Interviewer: The target is a sterol-binding protein from Actinomycetes, possibly one domain of it: MTSTHEFFDDLARRGHDPLLGRVTADVRFDLVGSGETEHILVRIDHGDITVSAEDAPAQCVVSGDRALLDAIVDGGTSIMTALLRGELAVDGDPELLVLTQRLFPGRVAGSRSEQAARERRSP

The starting nanobody, numbered sequentially along its chain, is: QVQLVESGGGSVQAGGSLRLSCAASGNISSLLILGWFRQAPGKEREGVAALLNSGTTTYYADSVKGRFTVSLDNAKNTVYLQMNSLKPEDTALYYCAAYRRVSYSGSYTPNGYSYWGQGTQVTVSA

Structure prediction before any mutation:
């Protein structure tokens, strides 16, 4: 059971975000770890959100270590900070990543995830 | 190939200002992020500021937030670092770096900053 899977399951269950009402985009998250790479494809159609495990092309593909993605969805670090530090790989339209970051929580000070993220931010 | 050339370094008293420039040339359409790093003697290189090549999204290290501003002139393919209220601890060799967009199919590439300039020295005296 991972925080990332719980997060995207919850997102799919909600199914709509009115703040994304003008957005049409598809973004795929590739979770890299000890096994096969997992794919999470997020499609936004005028605020309607669907999530699938499909390995399909996307306008923006974001790849990172599974533990890092867990920290991001838990609020221990931000997705943009991880990208700008070189901890994520991105292919495609970077403006879509900026849009999708609003799907993630902000940093939560003192959280277990933030403490893990601090340990990973050494140079 | 991308080439990065820094300029604008120098010596200044604490409280002063400097503006660094980084001119990018070559296959720059493939760049995703432009950023500034610094390394003081005996210390590890650290990220200072960065921006997405496509827009206004920026990052600043906590130690420089509020004092430094990164900006991009797309027409000149030049990124700037405006450094205000400089402190002696800002003394370092400053590098421009570029993150190249990396294409993959399930392969993870852990380091996207693949282009680096030669560096420009900033010295801040008390």

Designer: Structures and binding changes alike are computed by a model, not measured.

Interviewer: What does Y59R do in the binder's CDR2?

Designer: It ranks worse than the start, which remains the running best. An aromatic ring gives way to a flexible, positive side chain, but neither design has a reliable placement on the target, so contacts can't explain the loss.

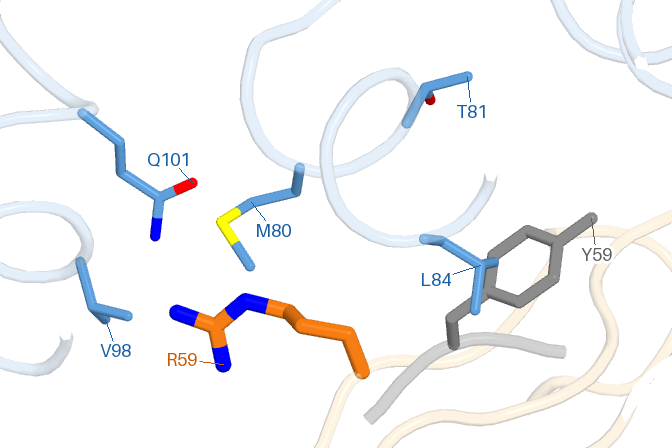
Y59R near target M80, T81 and L84, with the old side chain gray, the new one orange and target residues blue. Here and below, any dashes link polar atoms that lie close in one sampled model; the discussion ignores those that don't recur across predictions.

Interviewer: And S54D+G112R, in CDR2 and CDR3?

Designer: The ranking hardly moves. Each loop gains a charge, but the binding mode stays uncertain and I can't assign either a partner. The start stays.

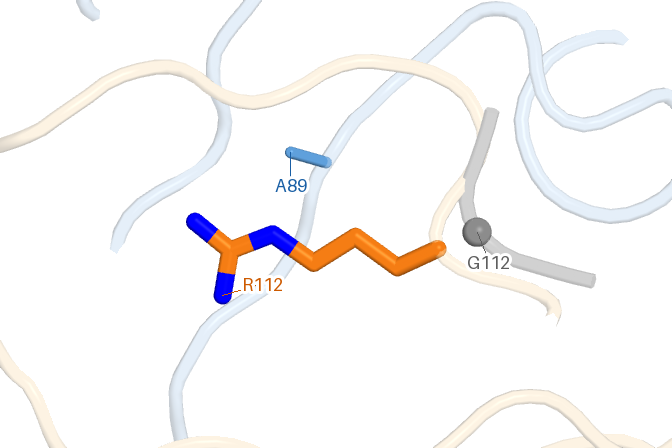
G112R beside target A89.

Interviewer: How about S54K+T58I, both in CDR2?

Designer: They rank about level with the start and aren't kept. Position 54 now takes a positive charge and 58 turns hydrophobic, still without a clear placement.

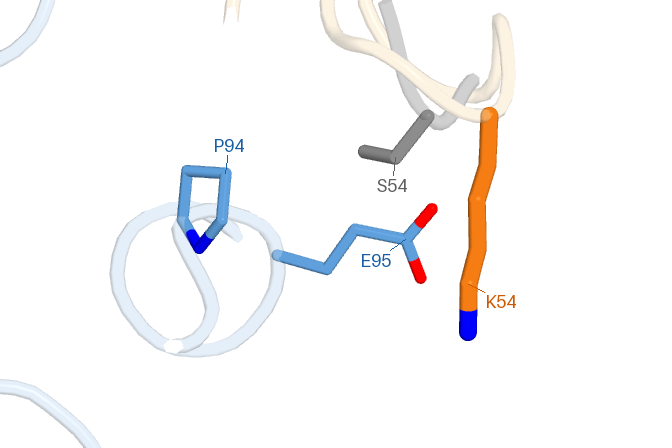
S54K with target P94 and E95.

Interviewer: What comes of Y59N+Y99N?

Designer: A predicted loss, so both are dropped. Small amides replace tyrosines in CDR2 and CDR3. Losing aromatic surface may matter, though no dependable contacts support that, and the two effects can't be separated.

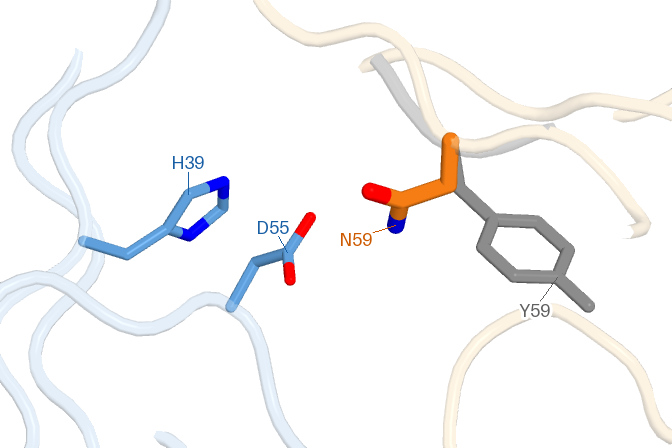
Y59N with target H39 and D55, the old binder overlaid on the new pose.

Interviewer: What about I33L+G55H?

Designer: No real change, and the start stays. Leucine reshapes a CDR1 side chain at the same size, while histidine replaces a flexible CDR2 glycine. The docking remains unresolved.

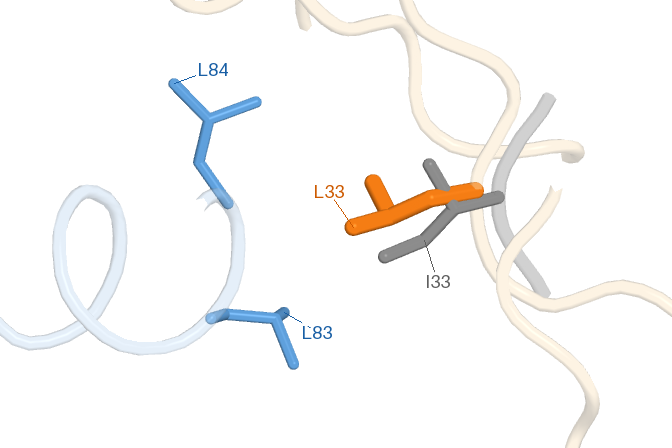
I33L next to target L83 and L84.

Interviewer: How does I33F+S54Y+Y59M fare?

Designer: It roughly ties with the start and is set aside. CDR1 and CDR2 each gain a ring, and position 59 trades its ring for a flexible hydrophobic chain, yet no convincing interface emerges.

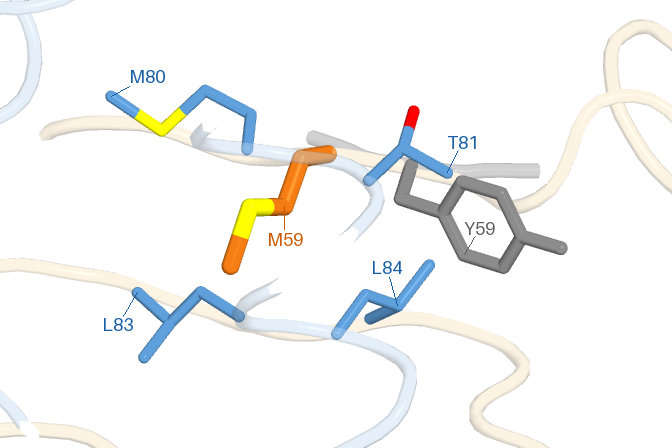
Y59M with target M80, T81, L83 and L84.

Interviewer: And A50W+T58I+Y108L?

Designer: That candidate ranks worse, so we keep the start. It adds hydrophobic bulk to CDR2 and removes a ring and hydroxyl from CDR3. With the placement uncertain, I can't say which matters.

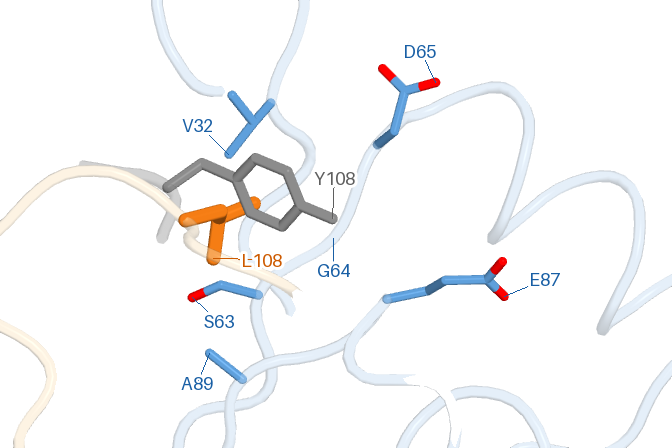
Y108L among target V32, S63, G64 and E87.

Interviewer: What does S103D do alone?

Designer: The prediction is essentially unchanged, and it isn't kept. A negative charge at this CDR3 position leaves the binding mode undefined.

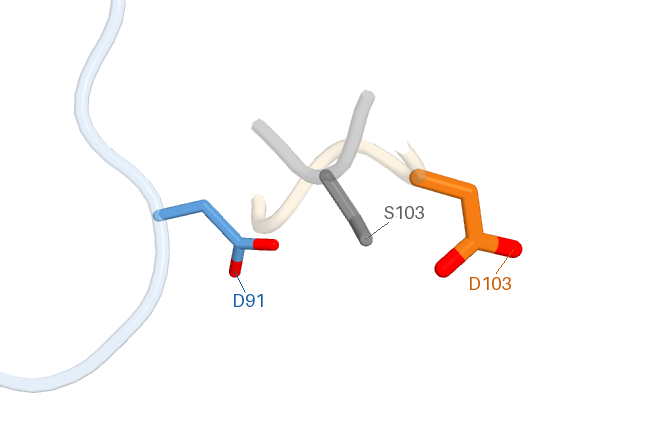
S103D near target D91.

Interviewer: How about Y104R+G106I, also in CDR3?

Designer: They come out about even with the start, which stays. Arginine adds charge and isoleucine should restrict the backbone, but there are no trustworthy contacts to interpret.

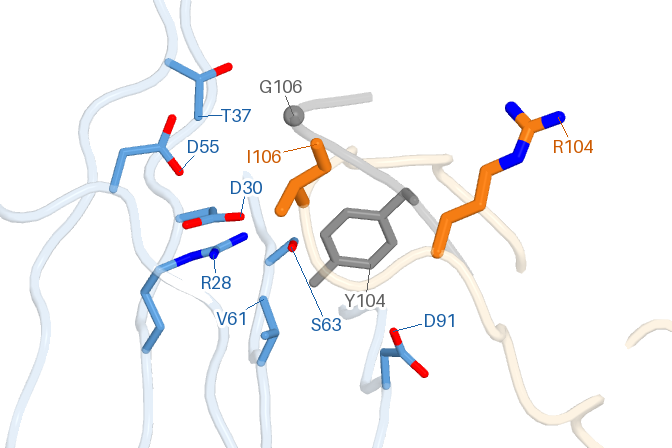
Y104R+G106I with target D30, V61, S63 and D91.

Interviewer: What happens with S54H+Y104F+Y108R?

Designer: The ranking is much the same, though contacts can now be read. In CDR3, F104 lies against the target's strand residues V61, S63, V90 and D91, a partly hydrophobic surface that could suit a ring. Binder R108 only grazes target V32, and H54 finds no consistent partner. The start remains the running best.

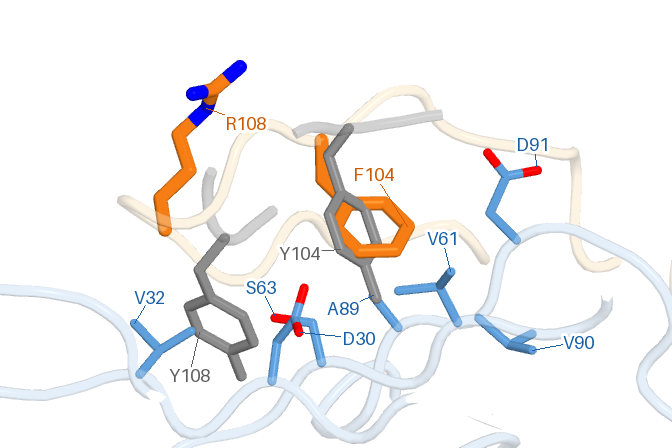
Y104F+Y108R with target V32, V61, S63, V90 and D91.

Interviewer: And R101T+S103K+G112Q, all in CDR3?

Designer: A predicted gain, making this the running best. Where the start has no clear placement, binder Q112 now forms a backbone-to-backbone hydrogen bond with the target's loop residue G86 and rests against G86 and A89. Binder T101 brushes target V90, D91 and G92, while K103 only skims D91, so I wouldn't claim a salt bridge.

Replacing a long arginine with threonine may let CDR3 approach the strand, and Q112 may help seat it. The mutations arrive together, so none gets individual credit.

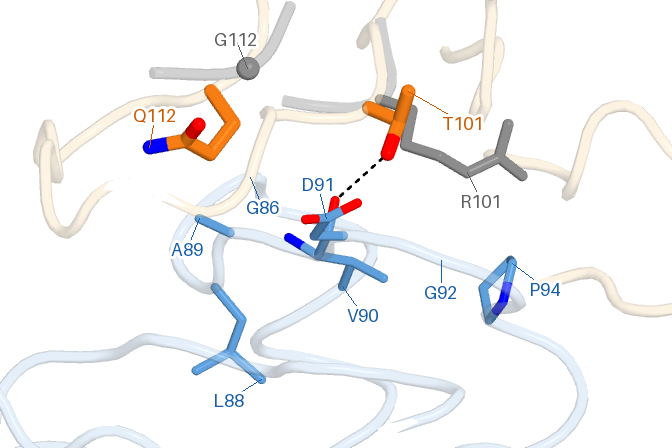
R101T+G112Q with target G86, A89, V90, D91 and G92.

Interviewer: What does adding I33V in CDR1 do?

Designer: It ranks far better and becomes the running best. Binder I33 contacts the target's helix residues L83 and L84, whereas valine, one carbon smaller, meets only L84. Elsewhere, binder L52 gains contact with L84, and T101 settles against target V90 and P94. Binder S54 and T56 lose hydrogen bonds to target E95, and D62 loses a salt bridge to target R107.

My inference is that the smaller side chain lets the loops fit the hydrophobic surface more closely, outweighing those polar contacts. The earlier leucine and phenylalanine free no space, although they come with other mutations in a different background.

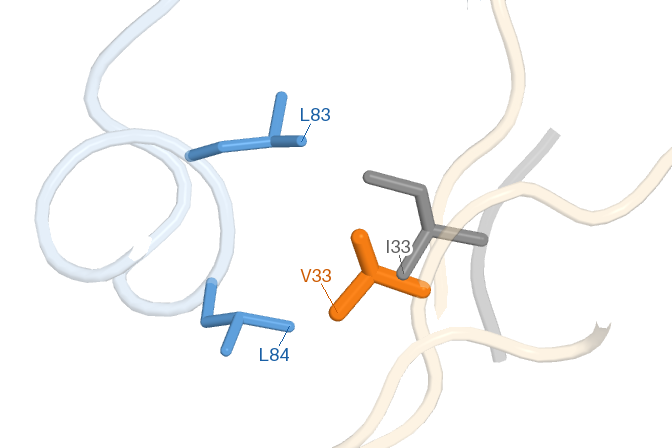
I33V beside target L83 and L84.

Interviewer: How does V102H+Y108F+N111R fare in CDR3?

Designer: It brings a large predicted loss and is discarded. In the running best, binder V102 pairs its backbone with target V90. Binder Y108 lies against target V32, S63, G64 and A89 and hydrogen-bonds to the E87 backbone, while N111 lightly contacts target G86.

After the mutations, the model can't place the binder reliably. Phenylalanine lacks the hydroxyl for that E87 bond, and histidine or arginine might crowd the loop, but the causes aren't separable.

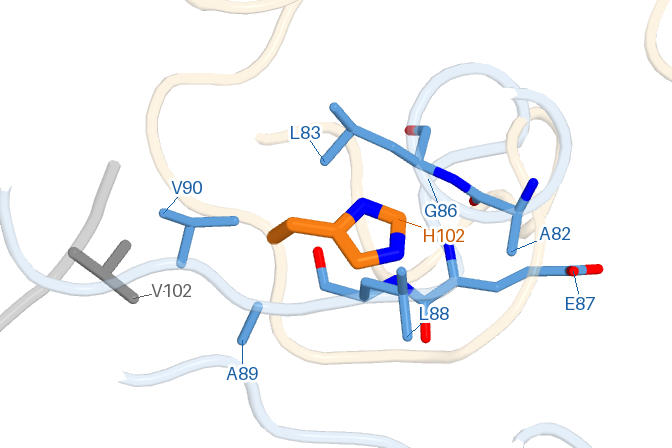
V102H overlaid on the earlier design's pose, with target L88, A89 and V90.

Interviewer: What about L51Y+T58Q+Y108F?

Designer: This ranks far worse too, leaving the running best unchanged. Binder L51 and T58, in CDR2, have only glancing contact with target L84 beforehand, and with the mutations the whole placement becomes uncertain. Both this candidate and the previous one remove the Y108 hydroxyl, which suggests its hydrogen bond helps hold CDR3. Y108F never appears alone, however, and the larger CDR2 residues could also be responsible.

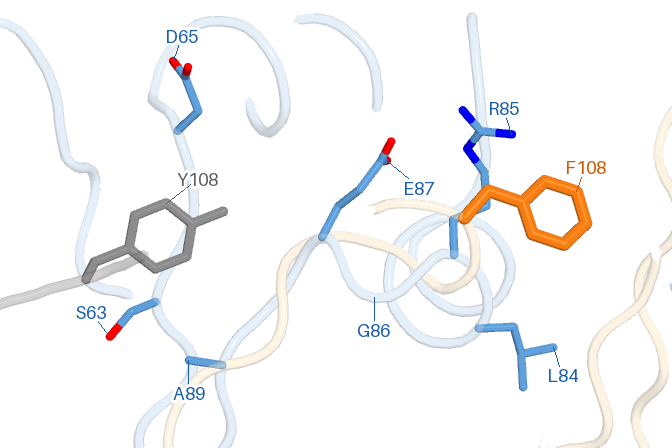
Y108F overlaid on the earlier design's pose, with target S63, G86, E87 and A89.

Interviewer: And T57F+Y104L?

Designer: The pair ranks better and joins the running best. In CDR2, binder T57 contacts target M80, and phenylalanine keeps that contact while reaching target Q101, also in a helix. In CDR3, binder Y104 has a backbone hydrogen bond to target D91, which leucine merely brushes. A broad ring against methionine is a plausible source of the gain, though this candidate alone can't establish that.

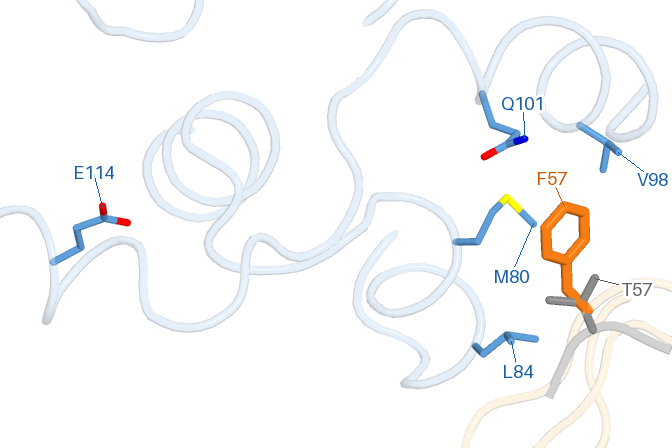
T57F with target M80, L84, V98 and Q101.

Interviewer: What comes of F57Y+V102P?

Designer: A predicted loss, so neither is kept. Binder Y57 retains contact with target M80 and Q101, adds V98, and hydrogen-bonds to Q101. Binder P102 sits against target D91 but loses valine's backbone bond to V90.

The rest of CDR3 adjusts. Binder Y99 and T101 gain hydrogen bonds to the backbones of target L88 and V90, respectively, and K103 meets target A89. Meanwhile T101 loses its packing against V90, and Q112 its contact with L88. Proline has no backbone NH to donate, so I suspect disrupted strand pairing, but the tyrosine isn't cleared.

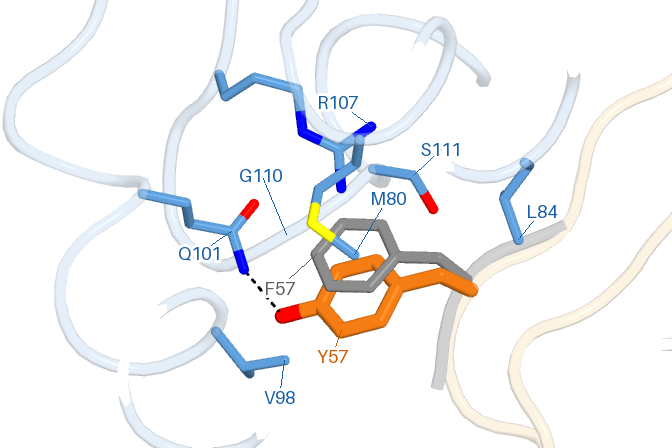
F57Y with target M80, V98 and Q101, the old binder overlaid on the new pose.

Interviewer: What does L104Y do?

Designer: It makes little difference to the ranking, so leucine stays. Restoring tyrosine turns a faint contact with target D91 back into a backbone hydrogen bond, with no evident benefit. Since this candidate keeps F57 and holds its rank, the earlier gain appears to come from T57F.

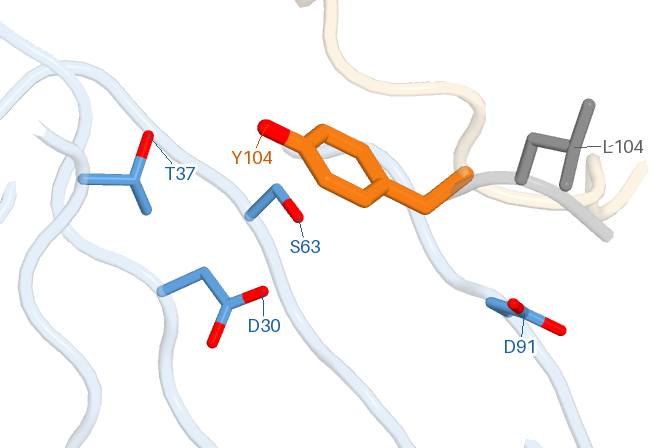
L104Y with target D30, T37, S63 and D91.

Interviewer: Which design comes out on top?

Designer: The one carrying I33V+T57F+R101T+S103K+Y104L+G112Q, which ranks far better than the start and has a confidently predicted interface: QVQLVESGGGSVQAGGSLRLSCAASGNISSLLVLGWFRQAPGKEREGVAALLNSGTFTYYADSVKGRFTVSLDNAKNTVYLQMNSLKPEDTALYYCAAYRTVKLSGSYTPNQYSYWGQGTQVTVSA

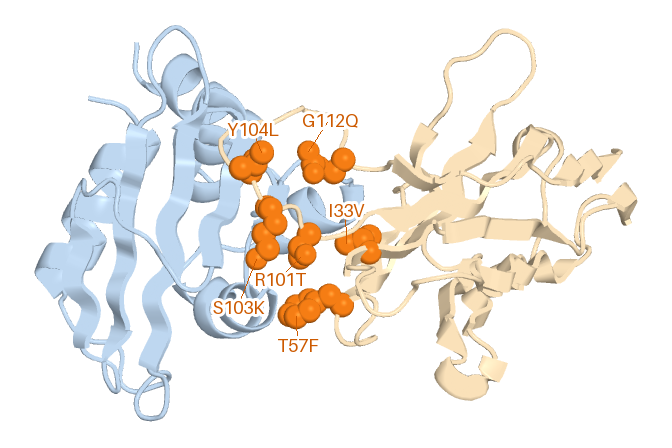
The final complex, with the target pale blue, the binder pale orange and side chains that differ from the start as orange spheres.

Interviewer: So what does this target want from a binder?

Designer: The predictions favor hydrophobic cover for the helix bearing target M80 and L84. Binder V33, A50, L52 and Y59 surround L84, with a compact side chain preferred at 33, and F57 spans target M80 and Q101. Y59 also hydrogen-bonds to target R85. Nearby, binder L32 and T101 cover target V90 and P94.

They also favor a CDR3 that hydrogen-bonds along the neighboring loop and strands. Binder V102, Q112 and S105 use their backbones to bond with target V90, G86 and S63, respectively. Tyrosines 99, 108 and 113 bond to the backbones of target L83, E87 and L84. Position 104 accepts leucine or tyrosine. Binder D62 again forms a salt bridge with target R107, though binder K65 puts a like charge nearby.

I would avoid arginine at 59 and be wary of removing the Y108 hydroxyl or putting proline or histidine at 102, although those last warnings rest on combined mutations. Extra hydrogen bonds don't guarantee a better rank here, and the predictions appear to favor close hydrophobic fit with the CDR3 backbone pairing intact.